Changes to an antibody Fv against an LprI N-terminal domain-containing protein

The surface covered by the binder was a largely helical face of a bacterial lysozyme inhibitor LprI N-terminal domain-containing protein. All structures were computed, and so was every judgment of whether a change strengthened, weakened or preserved binding; nothing was measured.

Target sequence: MTLDEAKAEGQRWLDYLDRQKEKSIAIQQLAADRRQGKCDADEGRRRLSAIDDRCSVTVYDGARLAEAVALLIRS

Starting Fv: VH: EVQLVESGGGLVQPGGSLRLSCAASGFTLQPYFMHWVRQAPGKGLEWVASIFALLSYTSYADSVKGRFTISADTSKNTAYLQMNSLRAEDTAVYYCARGPFDSSSSYNANYLDYWGQGTLVTVSS VL: DIQMTQSPSSLSASVGDRVTITCRASQSIGNNLAWYQQKPGSAPSLLIYSASTLQSGVPSRFSGSRSGTDFTLTISSLQPEDFATYYCQQTNLIAVPTFGQGTKVEIK

Co-folded model of the target and the binder:
Amino acid sequence: MTLDEAKAEGQRWLDYLDRQKEKSIAIQQLAADRRQGKCDADEGRRRLSAIDDRCSVTVYDGARLAEAVALLIRS
Amino acid sequence: EVQLVESGGGLVQPGGSLRLSCAASGFTLQPYFMHWVRQAPGKGLEWVASIFALLSYTSYADSVKGRFTISADTSKNTAYLQMNSLRAEDTAVYYCARGPFDSSSSYNANYLDYWGQGTLVTVSS
Amino acid sequence: DIQMTQSPSSLSASVGDRVTITCRASQSIGNNLAWYQQKPGSAPSLLIYSASTLQSGVPSRFSGSRSGTDFTLTISSLQPEDFATYYCQQTNLIAVPTFGQGTKVEIK
Repeated sequence: MTLDEAKAEGQRWLDYLDRQKEKSIAIQQLAADRRQGKCDADEGRRRLSAIDDRCSVTVYDGARLAEAVALLIRS
Repeated sequence: EVQLVESGGGLVQPGGSLRLSCAASGFTLQPYFMHWVRQAPGKGLEWVASIFALLSYTSYADSVKGRFTISADTSKNTAYLQMNSLRAEDTAVYYCARGPFDSSSSYNANYLDYWGQGTLVTVSS
Repeated sequence: DIQMTQSPSSLSASVGDRVTITCRASQSIGNNLAWYQQKPGSAPSLLIYSASTLQSGVPSRFSGSRSGTDFTLTISSLQPEDFATYYCQQTNLIAVPTFGQGTKVEIK
């Protein structure tokens, strides 16, 4: 793994964190809208599916991340 | 042995600024999350900010966003908290703490395994 | 934000008592929960992470468990040095790392 590849792997992990934060915020907003009657159960299920689809496309590889972190420490 | 030593606290007027330092020893701070957690007198713990210096990641509590800046100088093994536009409600003991970067199940978990002894910030006219 | 609700807010106990403190998360956090001990005039110290894993150097009388969003810290036989305030914390970086309000354990 090159230094540039290690930085890219680190960025992939940060992107994953950002997408999971976005997912958490969107789910909290959906729950609030359901409690307030702004969204019925069918719409709620559709919104939840859309949140999951949007936020689950970013992934990272834990083994590559560990290798990347080890290389970045040495550089 | 892991040690964290905070400094830079003191008395400041509302609207003023302070810079806190957290000097780390016994480990290299780069591959760890460093956090600031504050405790108002007689109150509980409140997370303030986090930094992962290795990848230049920072995160802030909503109550301080735009006013506080967390940073690190890896050559000095020190984390900082620049506090601007201070308010009375910012009065607290400020702790720095270390969060391990653990690959075992998820890089998302960030418990605070070592804490400094804290530095007092008092914002008062 | 995920609310962490501790109970009780305070309790009185005698040396040798079994003490149980609970923490409830407002939504699922998995095992991403830590327990801290804070003595007066001192910084907090880590007792338990990942809901049930003891930090190195912590006495075995401390234990943690989870049932759904309910988490429990247990001290099997209270010692004089255990009179302190205990905090739970949501530890997942994805959410705001919120703390419970604390539980003060006092001598009876």

Numbering runs sequentially along each chain. Binder residues are marked heavy or light, and unmarked residues belong to the target. Each step was made on the best design so far and compared with it.

Step 1. The change was heavy Y57N in CDR-H2, where the tyrosine lay against L14 and hydrogen-bonded to K21. Placed in the starting design, it shifted predicted binding unfavorably and was dropped. No reliable pose emerged, so the new contacts were unknown. Asparagine was probably too short to cover L14 as the ring had.

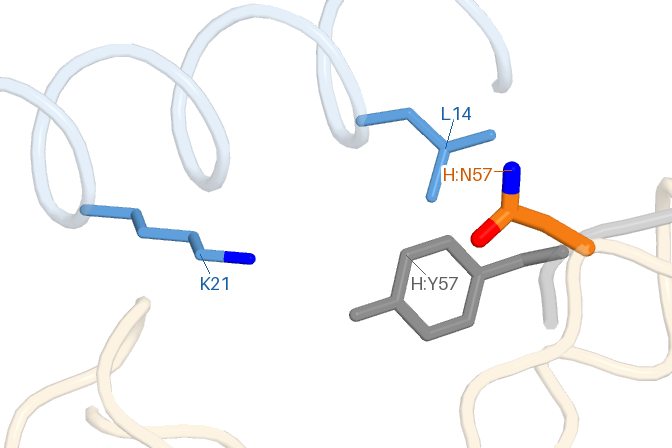
Heavy Y57N near L14 and K21, with the old side chain in gray, the new one in orange and target residues in blue. Dashes in these pictures mark polar contacts in a single prediction; the description keeps to bonds found in a majority of the models.

Step 2. Heavy L54I altered a CDR-H2 residue resting on V69 and L72, and heavy S105F a CDR-H3 residue with no steady contact. The computed verdict was a gain, and both were kept. Heavy I54 added I73, while heavy F105 met Y60, L65, A66 and V69 and made a backbone hydrogen bond to Y60. Heavy Y107 gained Y16 and L17, and heavy F101 lost W13, L65 and V69. Covering more nonpolar surface plausibly helped, though neither change was tested alone.

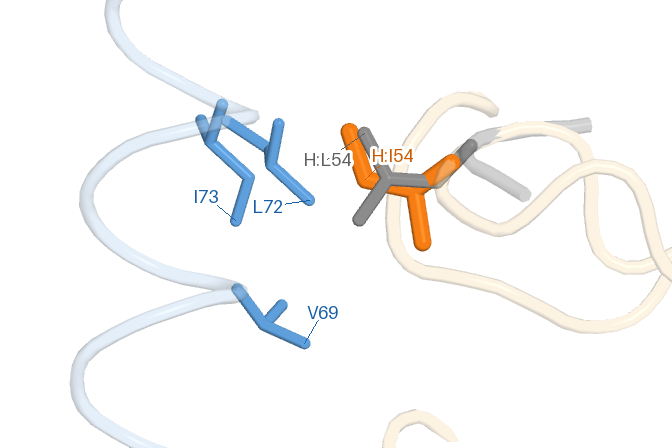
Heavy L54I beside V69, L72 and I73.

Step 3. Light A95P replaced a CDR-L3 alanine that had no lasting contact with the target. With it, binding was expected to be better, and it was carried forward. The proline only grazed S24. Heavy Y57 and heavy Y107 picked up W13, and the latter left Y16 and L17. The proline's own contact hardly explained the gain; it may have stiffened the loop in a useful shape.

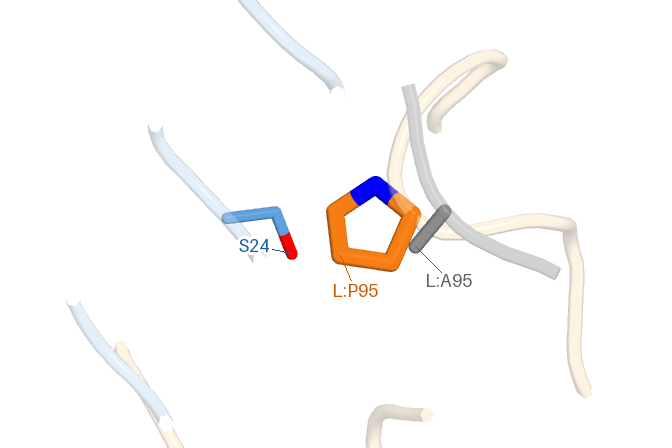
Light A95P beside S24.

Step 4. Heavy F52L, heavy Y57R and light I94G went in together. The phenylalanine had touched W13, the tyrosine W13, L14 and L17, and the isoleucine L17, Q20 and K21. Predicted affinity stayed about as it was, and the set was not kept. In a shifted pose, heavy L52 held W13, heavy R57 kept L14 and formed a salt bridge with D18, and light G94 made only faint contact. New light-chain hydrogen bonds to S24 and Q28, along with the salt bridge, may have offset the lost packing.

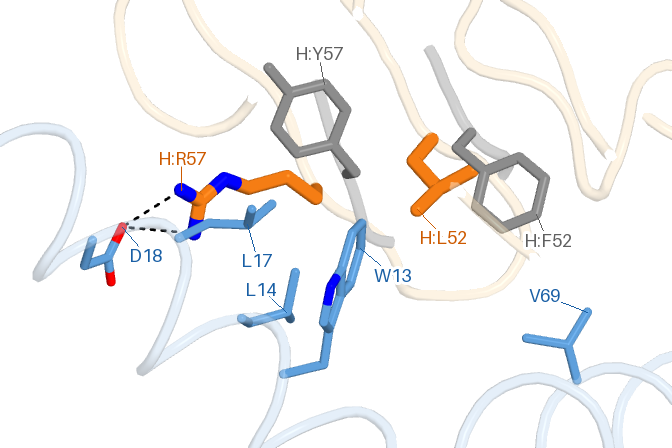
Heavy Y57R and heavy F52L among W13, L14, L17, D18 and V69.

Step 5. The changes were heavy I54L (previously on V69, L72 and I73), heavy L55P (on G10, W13 and V69) and light P95Y (just reaching S24). Placed in the best design so far, they moved modelled binding sharply for the worse and were discarded. The complex could not be modelled with confidence. Proline may have distorted CDR-H2, or tyrosine undone the shape of CDR-L3, but the effects could not be separated.

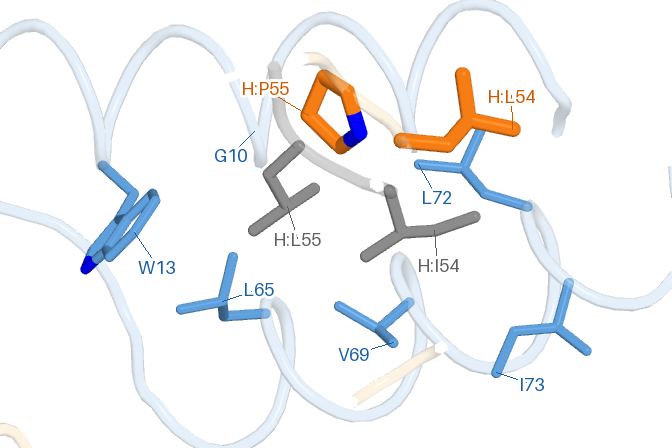
Heavy L55P and heavy I54L, laid onto the earlier design's pose, near G10, W13, V69, L72 and I73.

Step 6. Heavy L55F was paired with heavy Y57Q. The leucine had sat on G10, W13 and V69, and the tyrosine on W13, L14 and L17. The pair came out as a predicted loss and was set aside. Heavy F55 extended to L14, L65 and L72, but heavy Q57 lacked the W13 contact. Heavy Y107 also left W13, and heavy I54 left I73. Those losses may have outweighed the phenylalanine's wider reach.

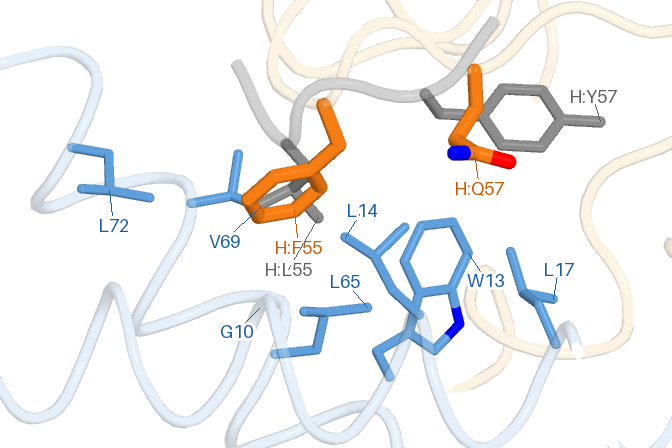
Heavy L55F and heavy Y57Q among G10, W13, L14, L17, L65, V69 and L72.

Step 7. Heavy S106N and heavy N108D changed CDR-H3 residues that brushed Y60, the second also Y16, while light I94L changed the residue on L17, Q20 and K21. Binding was expected to be much poorer, and none was retained. Neither new heavy residue held a steady contact, light L94 kept only L17, and heavy L55 lost V69. Thinner packing or the added charge could have been responsible.

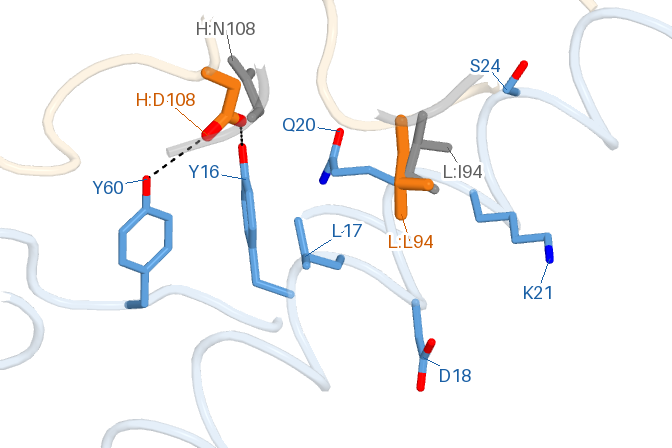
Light I94L and heavy N108D near Y16, L17, Q20, K21 and Y60.

Step 8. This step combined heavy Q30L, heavy F101L and heavy S106L. In the best design so far, the glutamine touched I73, the phenylalanine L65 and V69, and the serine, faintly, Y60. The set greatly weakened computed affinity and was dropped. Heavy L106 reached L65, but the other new leucines made no stable contact; heavy L55 also lost V69 and heavy Y107 lost W13. Leucines apparently could not replace the original fit simply by being nonpolar.

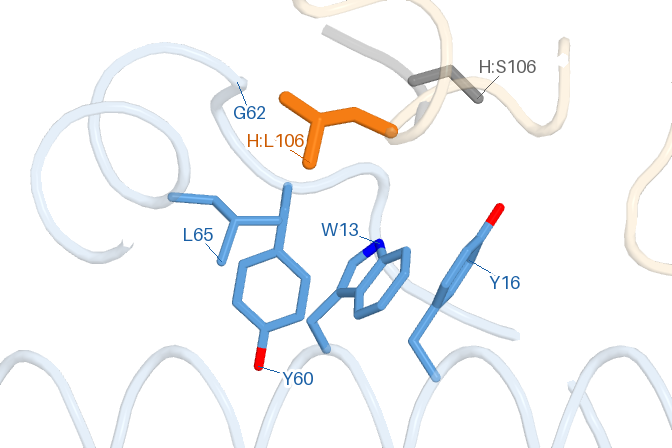
Heavy S106L near W13, Y16, Y60, G62 and L65.

Step 9. Heavy L55F, at the position on G10, W13 and V69, was combined with light I94G, at the position on L17, Q20 and K21. Together they left predicted binding roughly where it was and were not adopted. Heavy F55 added L65 and L72, and light S26 and light Q27 hydrogen-bonded to Q28 and the S24 backbone, respectively. Light G94 scarcely touched the target, and heavy Y57 lost W13 and L17, so gains and losses seemed to cancel.

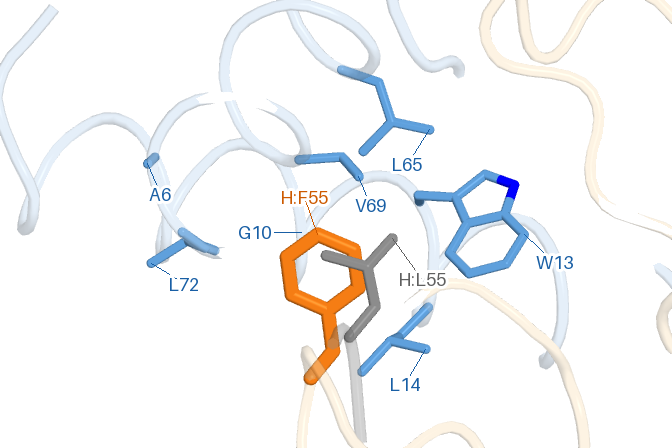
Heavy L55F among G10, W13, L14, L65, V69 and L72.

Step 10. Heavy L55F and light I94G, replacing the same contacts as in step 9, were joined by heavy F52L, where the ring lay on W13. The modelled verdict was a gain, and all three were kept. The pose shifted: heavy L52 stayed on W13, heavy F55 spanned G10, W13, L65, V69 and L72, and light G94 remained marginal. Heavy F101 and heavy F105 gained I73, the latter also A70, while heavy I54 lost I73 and heavy Y57 kept only L14. Only heavy F52L distinguished this design from step 9, so the smaller residue mattered in this setting, perhaps by letting the nearby rings settle.

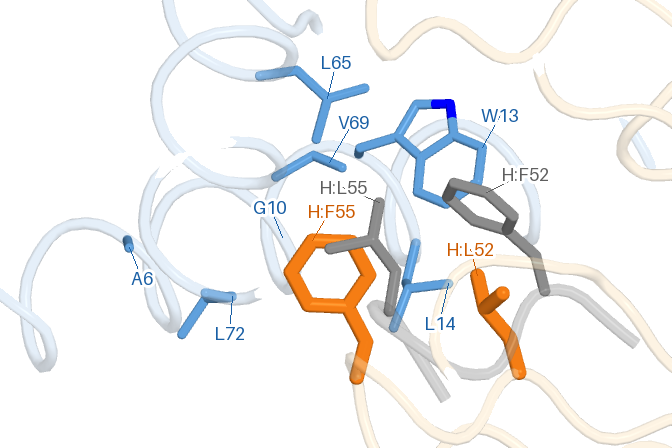
Heavy L55F and heavy F52L among G10, W13, L14, L65, V69 and L72.

Step 11. Heavy L52D replaced the leucine on W13, and heavy F105A the ring on A66, V69, A70 and I73. Binding was predicted to be far poorer, and both were rejected. No trustworthy pose was found. Burying a charge against tryptophan and removing a large nonpolar side chain were each plausible causes.

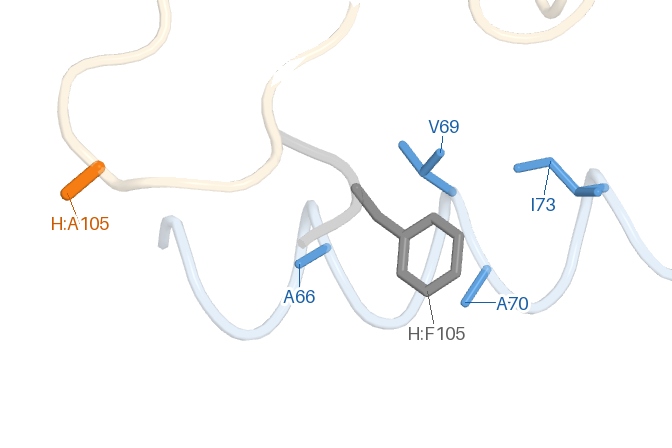
Heavy F105A, laid onto the earlier design's pose, beside A66, V69, A70 and I73.

Step 12. The changes were heavy F55M (previously on G10, W13, L65, V69 and L72), heavy Y57F (on L14) and heavy Y107F (on W13). They strongly reduced predicted affinity and were not kept. The pose was too uncertain for contacts to be read. Exchanging a flat ring for flexible methionine may have hurt, as may removing the tyrosine hydroxyls.

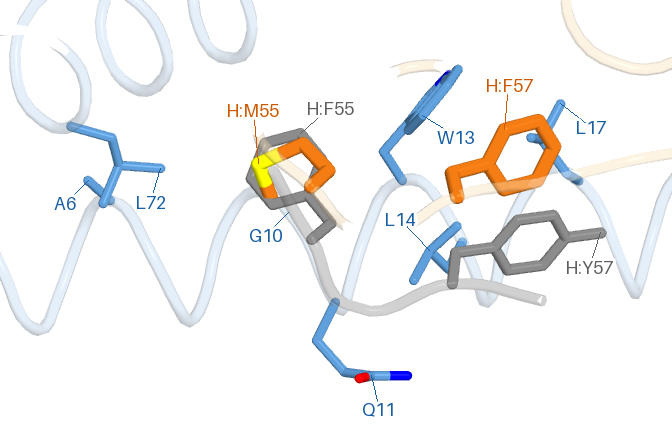
Heavy F55M and heavy Y57F near G10, W13, L14, L17 and L72.

Step 13. Heavy P31Y changed the CDR-H1 proline that rested on I73. In the best design so far, it shifted computed binding unfavorably and was dropped. The tyrosine still touched only I73, and heavy I54 lost V69. The added bulk gained no new partner and may have disturbed the neighboring loop.

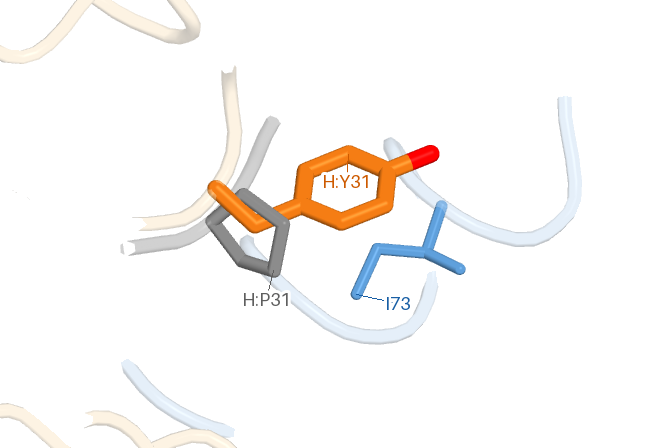
Heavy P31Y beside I73.

Step 14. Heavy F55Y added a hydroxyl to the ring lying on G10, W13, L65, V69 and L72. The predicted verdict was a large loss, and phenylalanine stayed. The tyrosine hydrogen-bonded to the A6 backbone but left W13; heavy F105 also lost A70 and I73, and light V96 lost K21. Accommodating the hydroxyl in this nonpolar site probably displaced the ring, at a cost the hydrogen bond did not repay.

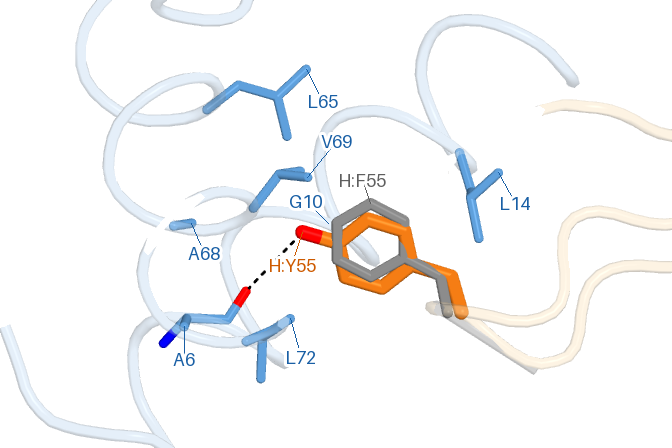
Heavy F55Y among A6, G10, L14, L65, V69 and L72.

Step 15. Heavy S104T, heavy Y107F and light G94F were made together. The serine had skimmed A66, the tyrosine lay on W13, and the glycine sat at the fringe of L17, Q20 and K21. Binding was expected to be much worse, and the set was discarded. In an altered pose, heavy T104 grazed L65, heavy F107 moved to Y16, L17 and Q20, and light F94 pressed on L17, Q20 and K21. Heavy F101 lost I73, and heavy F105 lost A66 while gaining W13 and L65. The new rings may have pulled the binder out of its earlier fit.

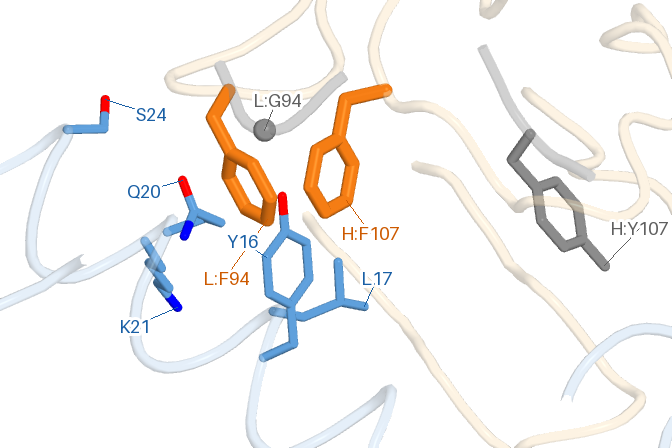
Light G94F and heavy Y107F near Y16, L17, Q20, K21 and S24, with the old binder laid onto the new pose.

Step 16. Light G30N changed a CDR-L1 glycine with no steady target contact. It left modelled affinity about as it was and was not carried forward. The asparagine also stayed clear of the target, which likely explained the lack of effect.

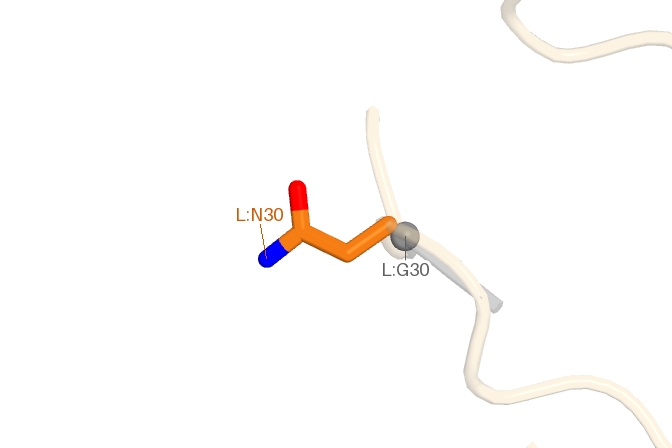
Light G30N, with no target residue close enough to be drawn.

Step 17. Heavy I54L restored the starting residue at a position touching V69 and L72. Placed in the best design so far, it left predicted binding essentially unchanged, and isoleucine stayed. The leucine added I73, while heavy F55 traded L65 for L14. Either branched side chain seemed to suit the site, hinting that heavy S105F had mattered more in step 2, although the background now differed.

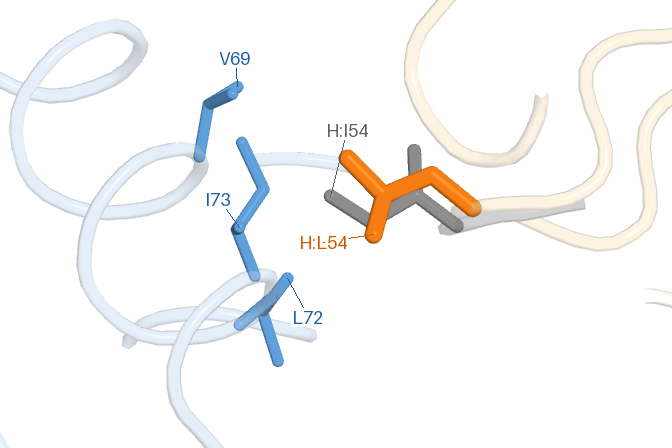
Heavy I54L beside V69, L72 and I73.

Step 18. Heavy L52F changed the residue on W13, and heavy F105Y the one on A66, V69, A70 and I73. The computed verdict was a loss, and neither was kept. Both new residues retained the same partners, and light V96 lost K21, so the contacts explained little. Renewed bulk at heavy 52 would fit steps 9 and 10, but a hydroxyl on a nonpolar patch could also have contributed.

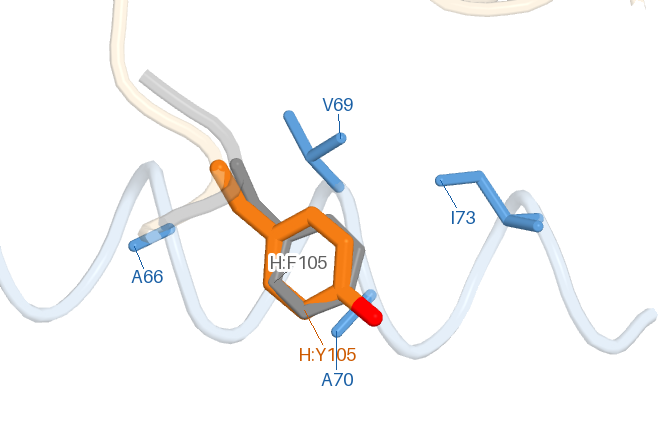
Heavy F105Y beside A66, V69, A70 and I73.

The best design overall came from step 10. It carried heavy F52L, heavy L54I, heavy L55F, heavy S105F, light I94G and light A95P. It was predicted to bind far better than the start, with a confidently modelled interface.

Final Fv: VH: EVQLVESGGGLVQPGGSLRLSCAASGFTLQPYFMHWVRQAPGKGLEWVASILAIFSYTSYADSVKGRFTISADTSKNTAYLQMNSLRAEDTAVYYCARGPFDSSFSYNANYLDYWGQGTLVTVSS VL: DIQMTQSPSSLSASVGDRVTITCRASQSIGNNLAWYQQKPGSAPSLLIYSASTLQSGVPSRFSGSRSGTDFTLTISSLQPEDFATYYCQQTNLGPVPTFGQGTKVEIK

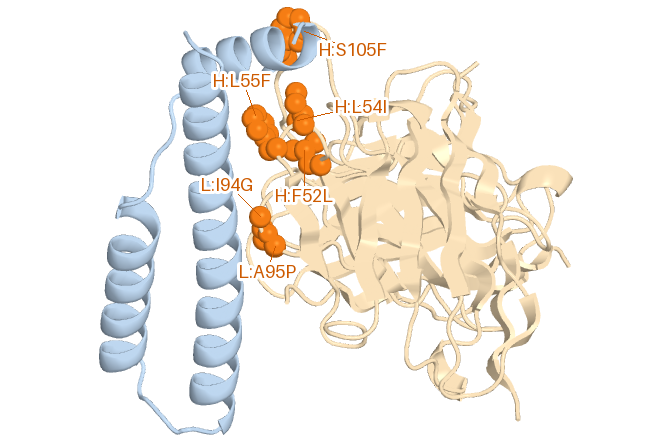
The whole final complex, with the target in pale blue, the binder in pale orange and side chains that differ from the start as orange spheres.

For this target, the predictions favored close nonpolar cover of W13 and of the helix bearing L65, A66, V69, A70, L72 and I73. Phenylalanine at heavy 55 bridged the two, and phenylalanines at heavy 101 and 105 covered V69 and I73. Heavy F33, heavy L52 and heavy Y107 flanked W13, with leucine preferred at heavy 52 once heavy F55 and light G94 were present. Heavy 54 accepted leucine or isoleucine, heavy 31 favored proline over tyrosine, and heavy 57 favored a side chain large enough to reach L14. On the more polar edge, proline was preferred at light 95, while CDR-L1 supplied hydrogen bonds to S24 and Q28.

The predictions argued against a hydroxyl at heavy 55, tyrosine at heavy 31 and asparagine at heavy 57. Combined changes also cautioned, less firmly, against charge at heavy 52, proline at heavy 55 and loss of the rings at heavy 101 and 105. A new hydrogen bond or salt bridge was not enough to improve predicted binding when the surrounding packing gave way.